Editing a minibinder against RNA polymerase subunit Rpo4

The target was DNA-directed RNA polymerase subunit Rpo4 from unclassified Candidatus Micrarchaeota.

Target sequence: MIGKNVLSKKPLCLAEVGEILEERKKDGELGFEQKASLDYCAKFSKLSFEDAKGVVEDLEKFAAIDEETRIKIVDVLPVHASQVRALLQKSKIALSEGEILEVLKIAKKYREAGKG

Starting binder sequence: RRALLRRVLSAAQELADADDDDEENNAAFRSLVAEGNDDDDDLISFLKVFIVAKARSLATRVLASPSSSSSSLSSLFRKLNAVIDAFEAAISQ

Computed backbone of the complex, before any changes:
């Protein structure tokens, strides 16, 4: 499924983790930790993995934002600039105010597209 | 309300102290505690970011584990569940 390395090669968003655990559920009962993890995915990740991939793809235009930070943004889906700044402080590259607003616009786009 | 948020902070501190494998998120939490936070809405927002980060950290470690789990991992999940329960009580108020 993941394919190459144990798991450190690529960070996973909660939506992807949830899909992997649902697939493992087909092979047998989930243990306590796996069930708890699946519950966290359902509680905190409101996007399908397909929609989460869309957020990541839209964020790829910001070359300064690394893959791990894109995953953190997907999992939080920020609503305020202060949340974006907190998520970005490890990227080592400051985004302009306009770029921060674009990140918020991307997050809002997927939040509002939620198939109402 | 403030008593419920204080319970969330206490539970989150226990989780951070127990989780030696997630220093990045632990450091962010300890920095928040050291600064103090007088705005309940900002504290709630930060606690949610911390909880989501811990949930992702623990869930990805579960994916790396064989089917048998370690007792330390089970303890971390129980502590995070306690943080989540306290957090939900505080925000549902």
């Amino acid at each position: 499924m993941i394919g190459k390395n144990v798991l450190s090669k690529k960070p996973l968003c909660l939506a992807e983790v949830g899909e992997i655990l649902e697939e493992r559920k087909k092979d047998g009962e989930l243990g306590f930790e796996q069930k708890a993890s699946l519950d966290y995915c359902a509680k905190f990740s409101k996007l399908s993995f397909e929609d989460a991939k869309g957020v990541v793809e839209d964020l790829e235009k910001f070359a300064a934002i690394d893959e791990e930070t894109r995953i953190k943004i997907v999992d939080v889906l920020p609503v305020h600039a202060s949340q974006v700044r907190a998520l970005l402080q490890k990227s080592k590259i400051a985004l302009s105010e306009g770029e921060i607003l674009e990140v918020l616009k991307i997050a809002k786009k997927y939040r509002e597209a939620g198939k109402g | 309300r403030r008593a419920l948020l204080r319970r969330v902070l206490s539970a989150a501190q226990e989780l951070a102290d127990a989780d030696d494998d997630d220093e990045e998120n632990n450091a962010a939490f300890r920095s928040l505690v050291a600064e103090g936070n007088d705005d309940d809405d900002d504290l709630i927002s930060f606690l949610k970011v911390f909880i989501v980060a811990k949930a992702r950290s623990l869930a990805t470690r579960v994916l790396a584990s064989p089917s048998s789990s370690s007792s330390s991992l089970s303890s971390l999940f129980r502590k995070l569940n306690a943080v989540i329960d306290a957090f939900e009580a505080a925000i549902s108020q």

Every judgment of binding here was computed from predicted structures, so neither structures nor outcomes were measured.

The first variant changed binder Arg56 to Trp and Phe77 to Arg, which lowered affinity in silico. Trp56 still lay against target Leu14 and Ile71 but could not keep arginine's salt bridge to target Asp75. Phe77 had covered target Phe32, Glu33, Ala36, Ser37 and Tyr40, whereas Arg77 retained only Glu33 and Ala36. Either the missing charge pair or the reduced coverage could account for the decline.

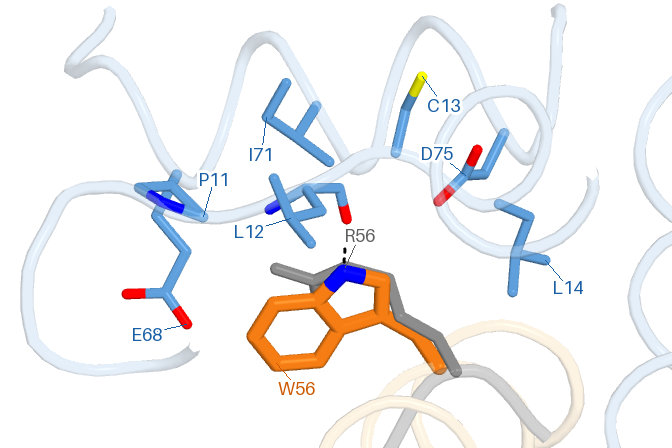
Binder Arg56 to Trp is shown near target Leu14, Ile71 and Asp75, with the old side chain gray, the new one orange and target residues blue. The close-ups each come from a single predicted structure, whose polar contacts are dashed; the text follows the consensus of the predictions, so the two can differ.

Next, Val52 to Ala and Arg56 to Glu were examined together. Predicted binding diminished. Valine had rested on target Phe44 and Asp75, while the shorter alanine hardly reached the surface. Glu56 formed a salt bridge with target Lys72, but binder Glu24 lost its own bridge to that lysine. Glu56 also put a negative charge beside target Asp75, probably replacing attraction with repulsion.

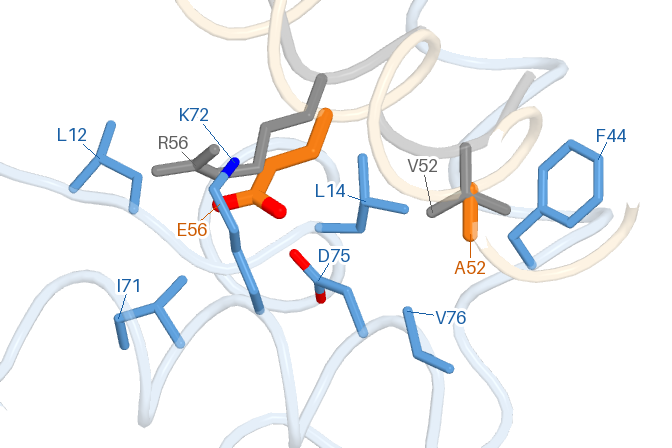
Binder Arg56 to Glu and Val52 to Ala are shown with target Leu14, Phe44, Lys72 and Asp75.

With Ile51 to Gln, Ala55 to Trp and Phe77 to Trp, the binder ranked far below the incumbent, still the starting design, in predicted affinity. Gln51 largely let go of target Phe44, and Trp77 lost target Phe32. Trp55 added target Leu14 and Cys41, while binder Arg56 came away from target Leu14 and Ile71. The large rings may have crowded a closely fitted surface, displacing old contacts as they made new ones.

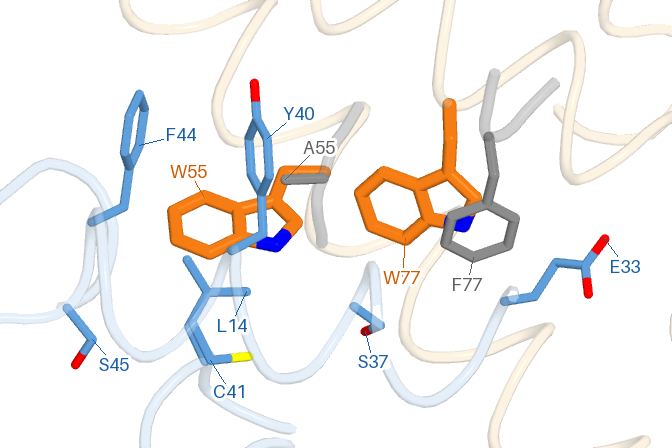
Binder Phe77 to Trp and Ala55 to Trp are shown with target Leu14, Glu33, Tyr40 and Phe44.

Per the model, Ser45 to Phe with Phe77 to Ile probably boosted affinity, and this variant became the incumbent. Serine had only grazed target Gln83, but Phe45 spread over target Val76, Gln83, Ala86 and Leu87, plausibly burying a largely nonpolar patch. Ile77 covered less than phenylalanine had, yet kept target Phe32, Glu33 and Ala36 and a backbone hydrogen bond with target Tyr40. Neither edit was tested alone.

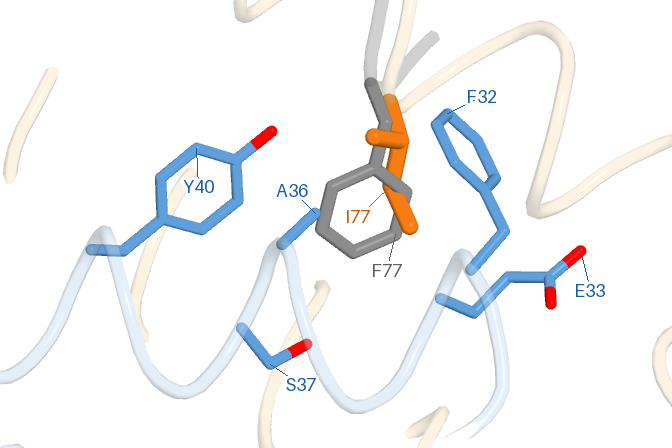
Binder Phe77 to Ile is shown with target Phe32, Glu33, Ala36 and Tyr40.

Binding was then evaluated for Val49 to Phe, Leu73 to Asn and Asn81 to Phe, which together hurt it in the prediction. Phe49 reached beyond target Leu87 to Lys72 and Val76, and Asn73 settled against target Glu33. Phe81 touched target Ala36 and Tyr40 but gave up asparagine's hydrogen bond to the tyrosine, while binder Ile77 lost target Phe32 and Ala36. Those losses may have outweighed the added contact.

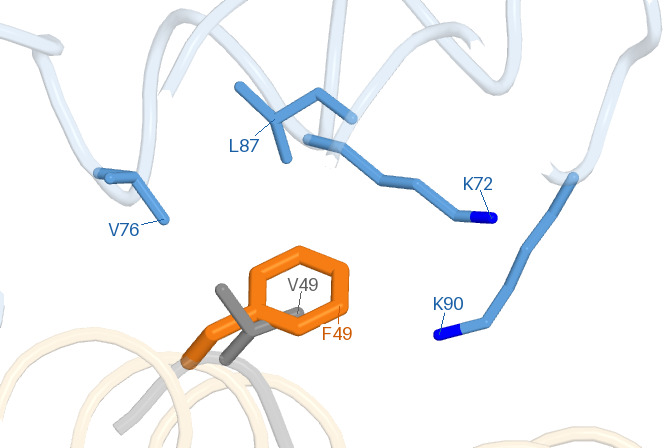
Binder Val49 to Phe is shown with target Lys72, Val76 and Leu87.

The next edits were Leu32 to Asp and Leu80 to His. Predicted affinity worsened. Position 32, previously without a stable contact, gained a salt bridge to target Lys90, and His80 added a hydrogen bond to target Tyr40, against which leucine had simply rested. These gains did not explain the result, although drawing polar groups out of water can cost more than their new bonds repay.

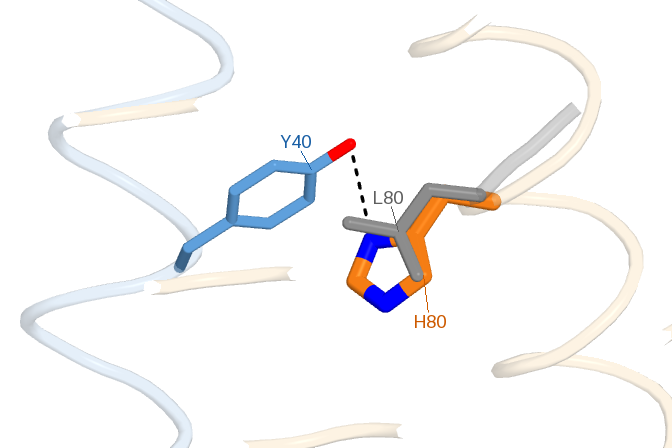
Binder Leu80 to His is shown with target Tyr40.

In silico, Ser67 to His with Ser74 to Tyr left affinity about the same, and the incumbent stayed. Loop position 67 made no lasting contact with either side chain. Tyr74 remained against target Phe32 but lost serine's hydrogen bond to target Glu33, suggesting that this bond was dispensable.

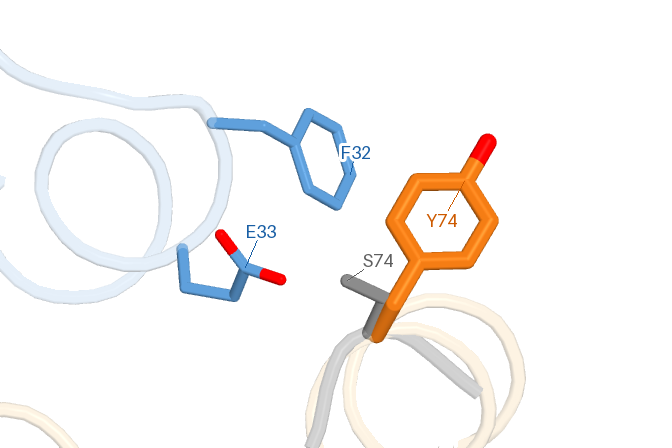
Binder Ser74 to Tyr is shown with target Phe32 and Glu33.

Glu24 to Asn, Phe45 to Leu and Val62 to Ile were examined next. Predicted binding was essentially unaffected, and the edits were not kept. Asn24 removed a negative charge near target Glu68, and Ile62 met target Glu33 and Gln34 as valine had. Leu45 left the nonpolar patch for target His80 and a backbone hydrogen bond with target Gln83, so an aromatic ring did not appear essential there.

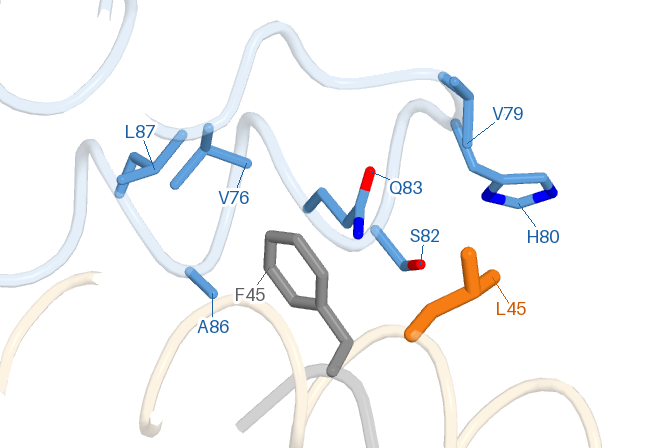
Binder Phe45 to Leu is shown with target Val76, His80, Gln83 and Leu87.

With Ser67 to Asp and Ile77 to Trp, the binder fell far below the incumbent in predicted affinity. Asp67 stayed clear of the target. Trp77 shifted from target Phe32 and Ala36 onto Ser37 and Tyr40, while binder Ala55 and Leu80 lost that tyrosine and binder Ile84 lost target Lys43. The bulky ring plausibly disturbed its neighbors, though an effect of the loop edit could not be excluded.

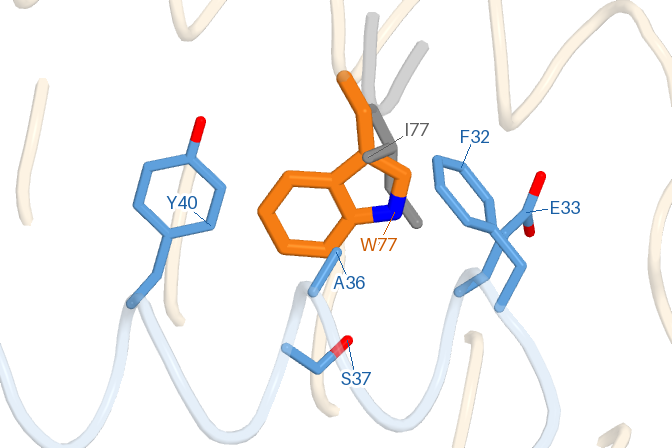
Binder Ile77 to Trp is shown with target Phe32, Ala36, Ser37 and Tyr40.

Per the model, Phe45 to Arg, Ala53 to Asn and Thr60 to Val probably raised affinity, and all three passed into a new incumbent. Arg45 exchanged the nonpolar patch for target His80 and a backbone hydrogen bond with target Gln83, while Asn53 and Val60 only brushed the surface. Binder Asp42 gained a hydrogen bond to target Ser82, and binder Lys48 and Val49 reached target Phe44 and Gln83, respectively. The Leu45 variant had made many of these contacts without advancing, so the source of the gain remained uncertain.

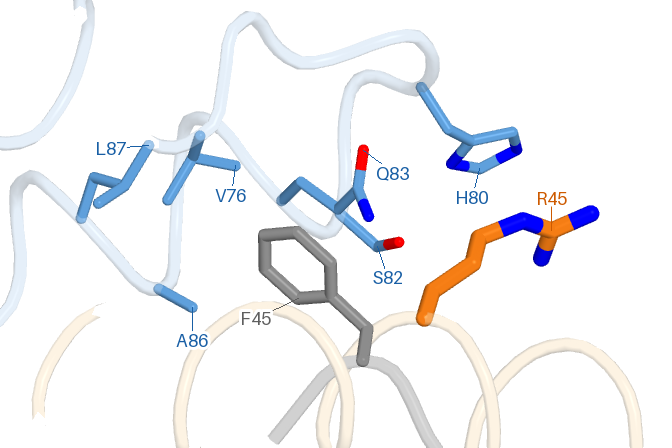
Binder Phe45 to Arg is shown with target His80, Ser82 and Gln83.

Binding was evaluated for Glu24 to Asp with Lys48 to Arg, which neither helped nor hurt in the prediction and were set aside. The shorter Asp24 kept the salt bridge to target Lys90 but lost that to target Lys72. Arg48 traded target Phe44 for a hydrogen bond to the backbone of target Val76 and approached the similarly charged target Lys46. Gains and losses may have canceled.

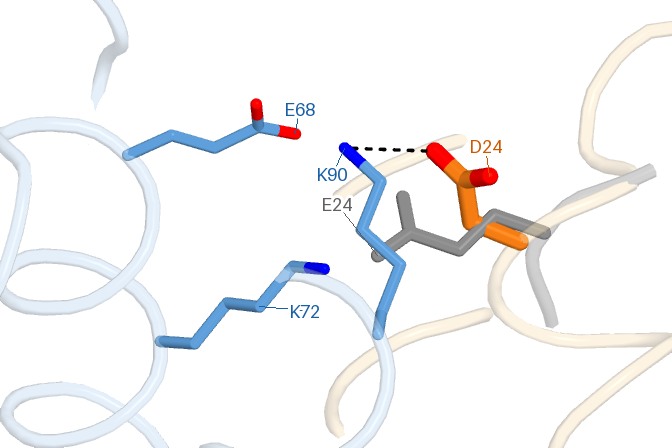
Binder Glu24 to Asp is shown with target Glu68, Lys72 and Lys90.

Then came Leu43 to Ile, Ala64 to Leu and Glu88 to Asp. Predicted affinity was maintained, leaving the incumbent in place. Position 43 remained off the interface, and Leu64 reached target Leu7, which alanine had not. Asp88 preserved the salt bridge to target Lys43, suggesting that either acid could serve.

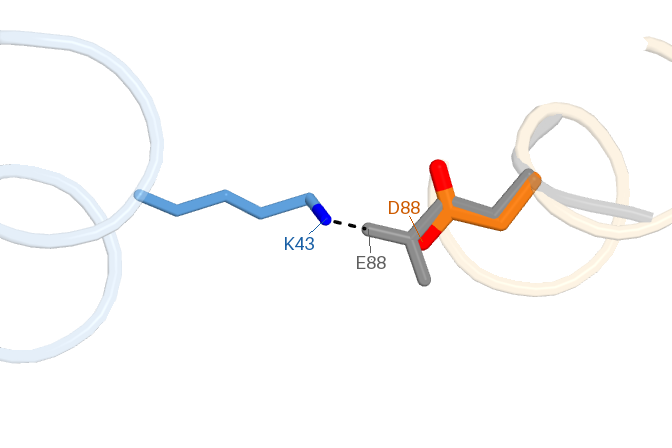
Binder Glu88 to Asp is shown with target Lys43.

In silico, Phe46 to Met, Lys48 to Ile and Ala55 to Ile did not appreciably alter affinity and were dropped. Met46 engaged target Ser82 and Gln83, where phenylalanine had only skimmed target Ala86. Ile55 added target Leu14 to alanine's contacts. In a possibly even trade, binder positions 48 and 52 both lost target Phe44.

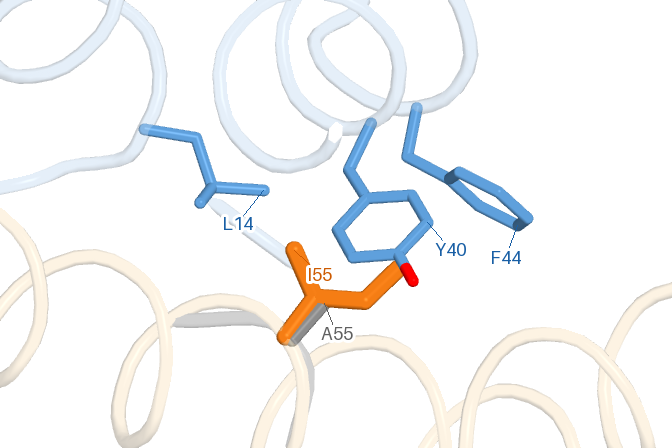
Binder Ala55 to Ile is shown with target Leu14, Tyr40 and Phe44.

Asp42 to Glu was examined with Ala64 to Leu. Modelled binding was about unchanged, so the incumbent stood. The longer Glu42 kept the hydrogen bond to target Ser82. Leu64 again met target Leu7, now joined by binder Leu63, but this extra nonpolar contact brought no evident benefit.

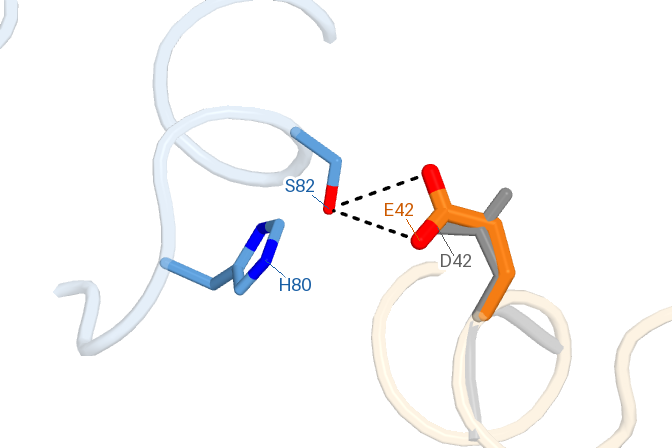
Binder Asp42 to Glu is shown with target His80 and Ser82.

With Ala64 to Leu and Asn81 to Asp, the binder ranked alongside the incumbent in predicted affinity and did not replace it. Leu64 rested on target Leu7. Asp81, close to asparagine in shape, retained the hydrogen bond to target Tyr40 that phenylalanine had lost, which may be why it was tolerated.

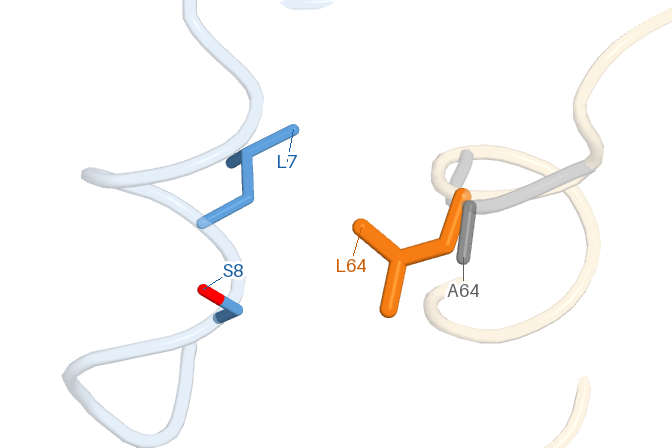
Binder Ala64 to Leu is shown with target Leu7 and Ser8.

Another variant paired Ala64 to Leu with Glu88 to Asp. Computed affinity held level, and neither edit was kept. Asp88 again bridged to target Lys43, while Leu64 merely grazed target Lys4 and Asn5. Its changing partners suggested a loose contact with the start of the target chain.

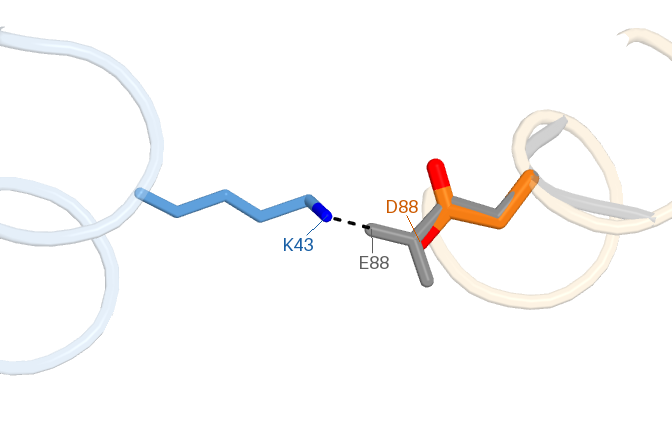
Binder Glu88 to Asp is shown beside target Lys43.

The best design overall carried Ser45 to Arg, Ala53 to Asn, Thr60 to Val and Phe77 to Ile. It was predicted to bind better than the start, with a confidently modelled interface.

Final binder sequence: RRALLRRVLSAAQELADADDDDEENNAAFRSLVAEGNDDDDDLIRFLKVFIVNKARSLAVRVLASPSSSSSSLSSLIRKLNAVIDAFEAAISQ

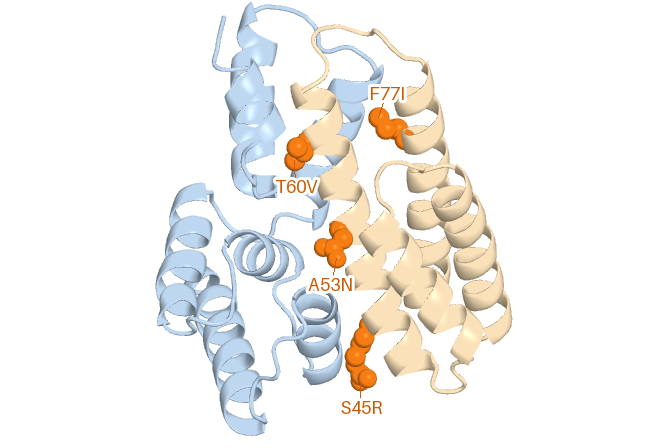
The final complex is shown with the target pale blue, the binder pale orange and side chains that differ from the start as orange spheres.

The predictions favored a binder whose third and fourth helices presented mostly aliphatic side chains. Binder Ile51, Val52, Ala55, Leu80 and Ile84 gathered around target Tyr40 and Phe44, binder Leu63 covered target Val17, Ile20 and Leu21, and binder Ile77 fitted against target Phe32 and Ala36. Position 45, facing target Gln83, held something larger than serine in every leading variant.

The favored polar pattern put a positive side chain at binder 56 for target Asp75, an acid at 88 for target Lys43, and hydrogen-bonding groups at 42 and 81 for target Ser82 and Tyr40, respectively. Binder positions 24, 48, 64 and 74 appeared tolerant of change.

The predictions most strongly disfavored variants with tryptophan at binder 77. Variants that replaced binder Arg56, shrank Val52, made Ile51 or Leu80 polar, or put phenylalanine at 49 and 81 also fell behind. Because the edits came in groups, these preferences remained inferences, but added contacts alone did not reliably raise predicted affinity.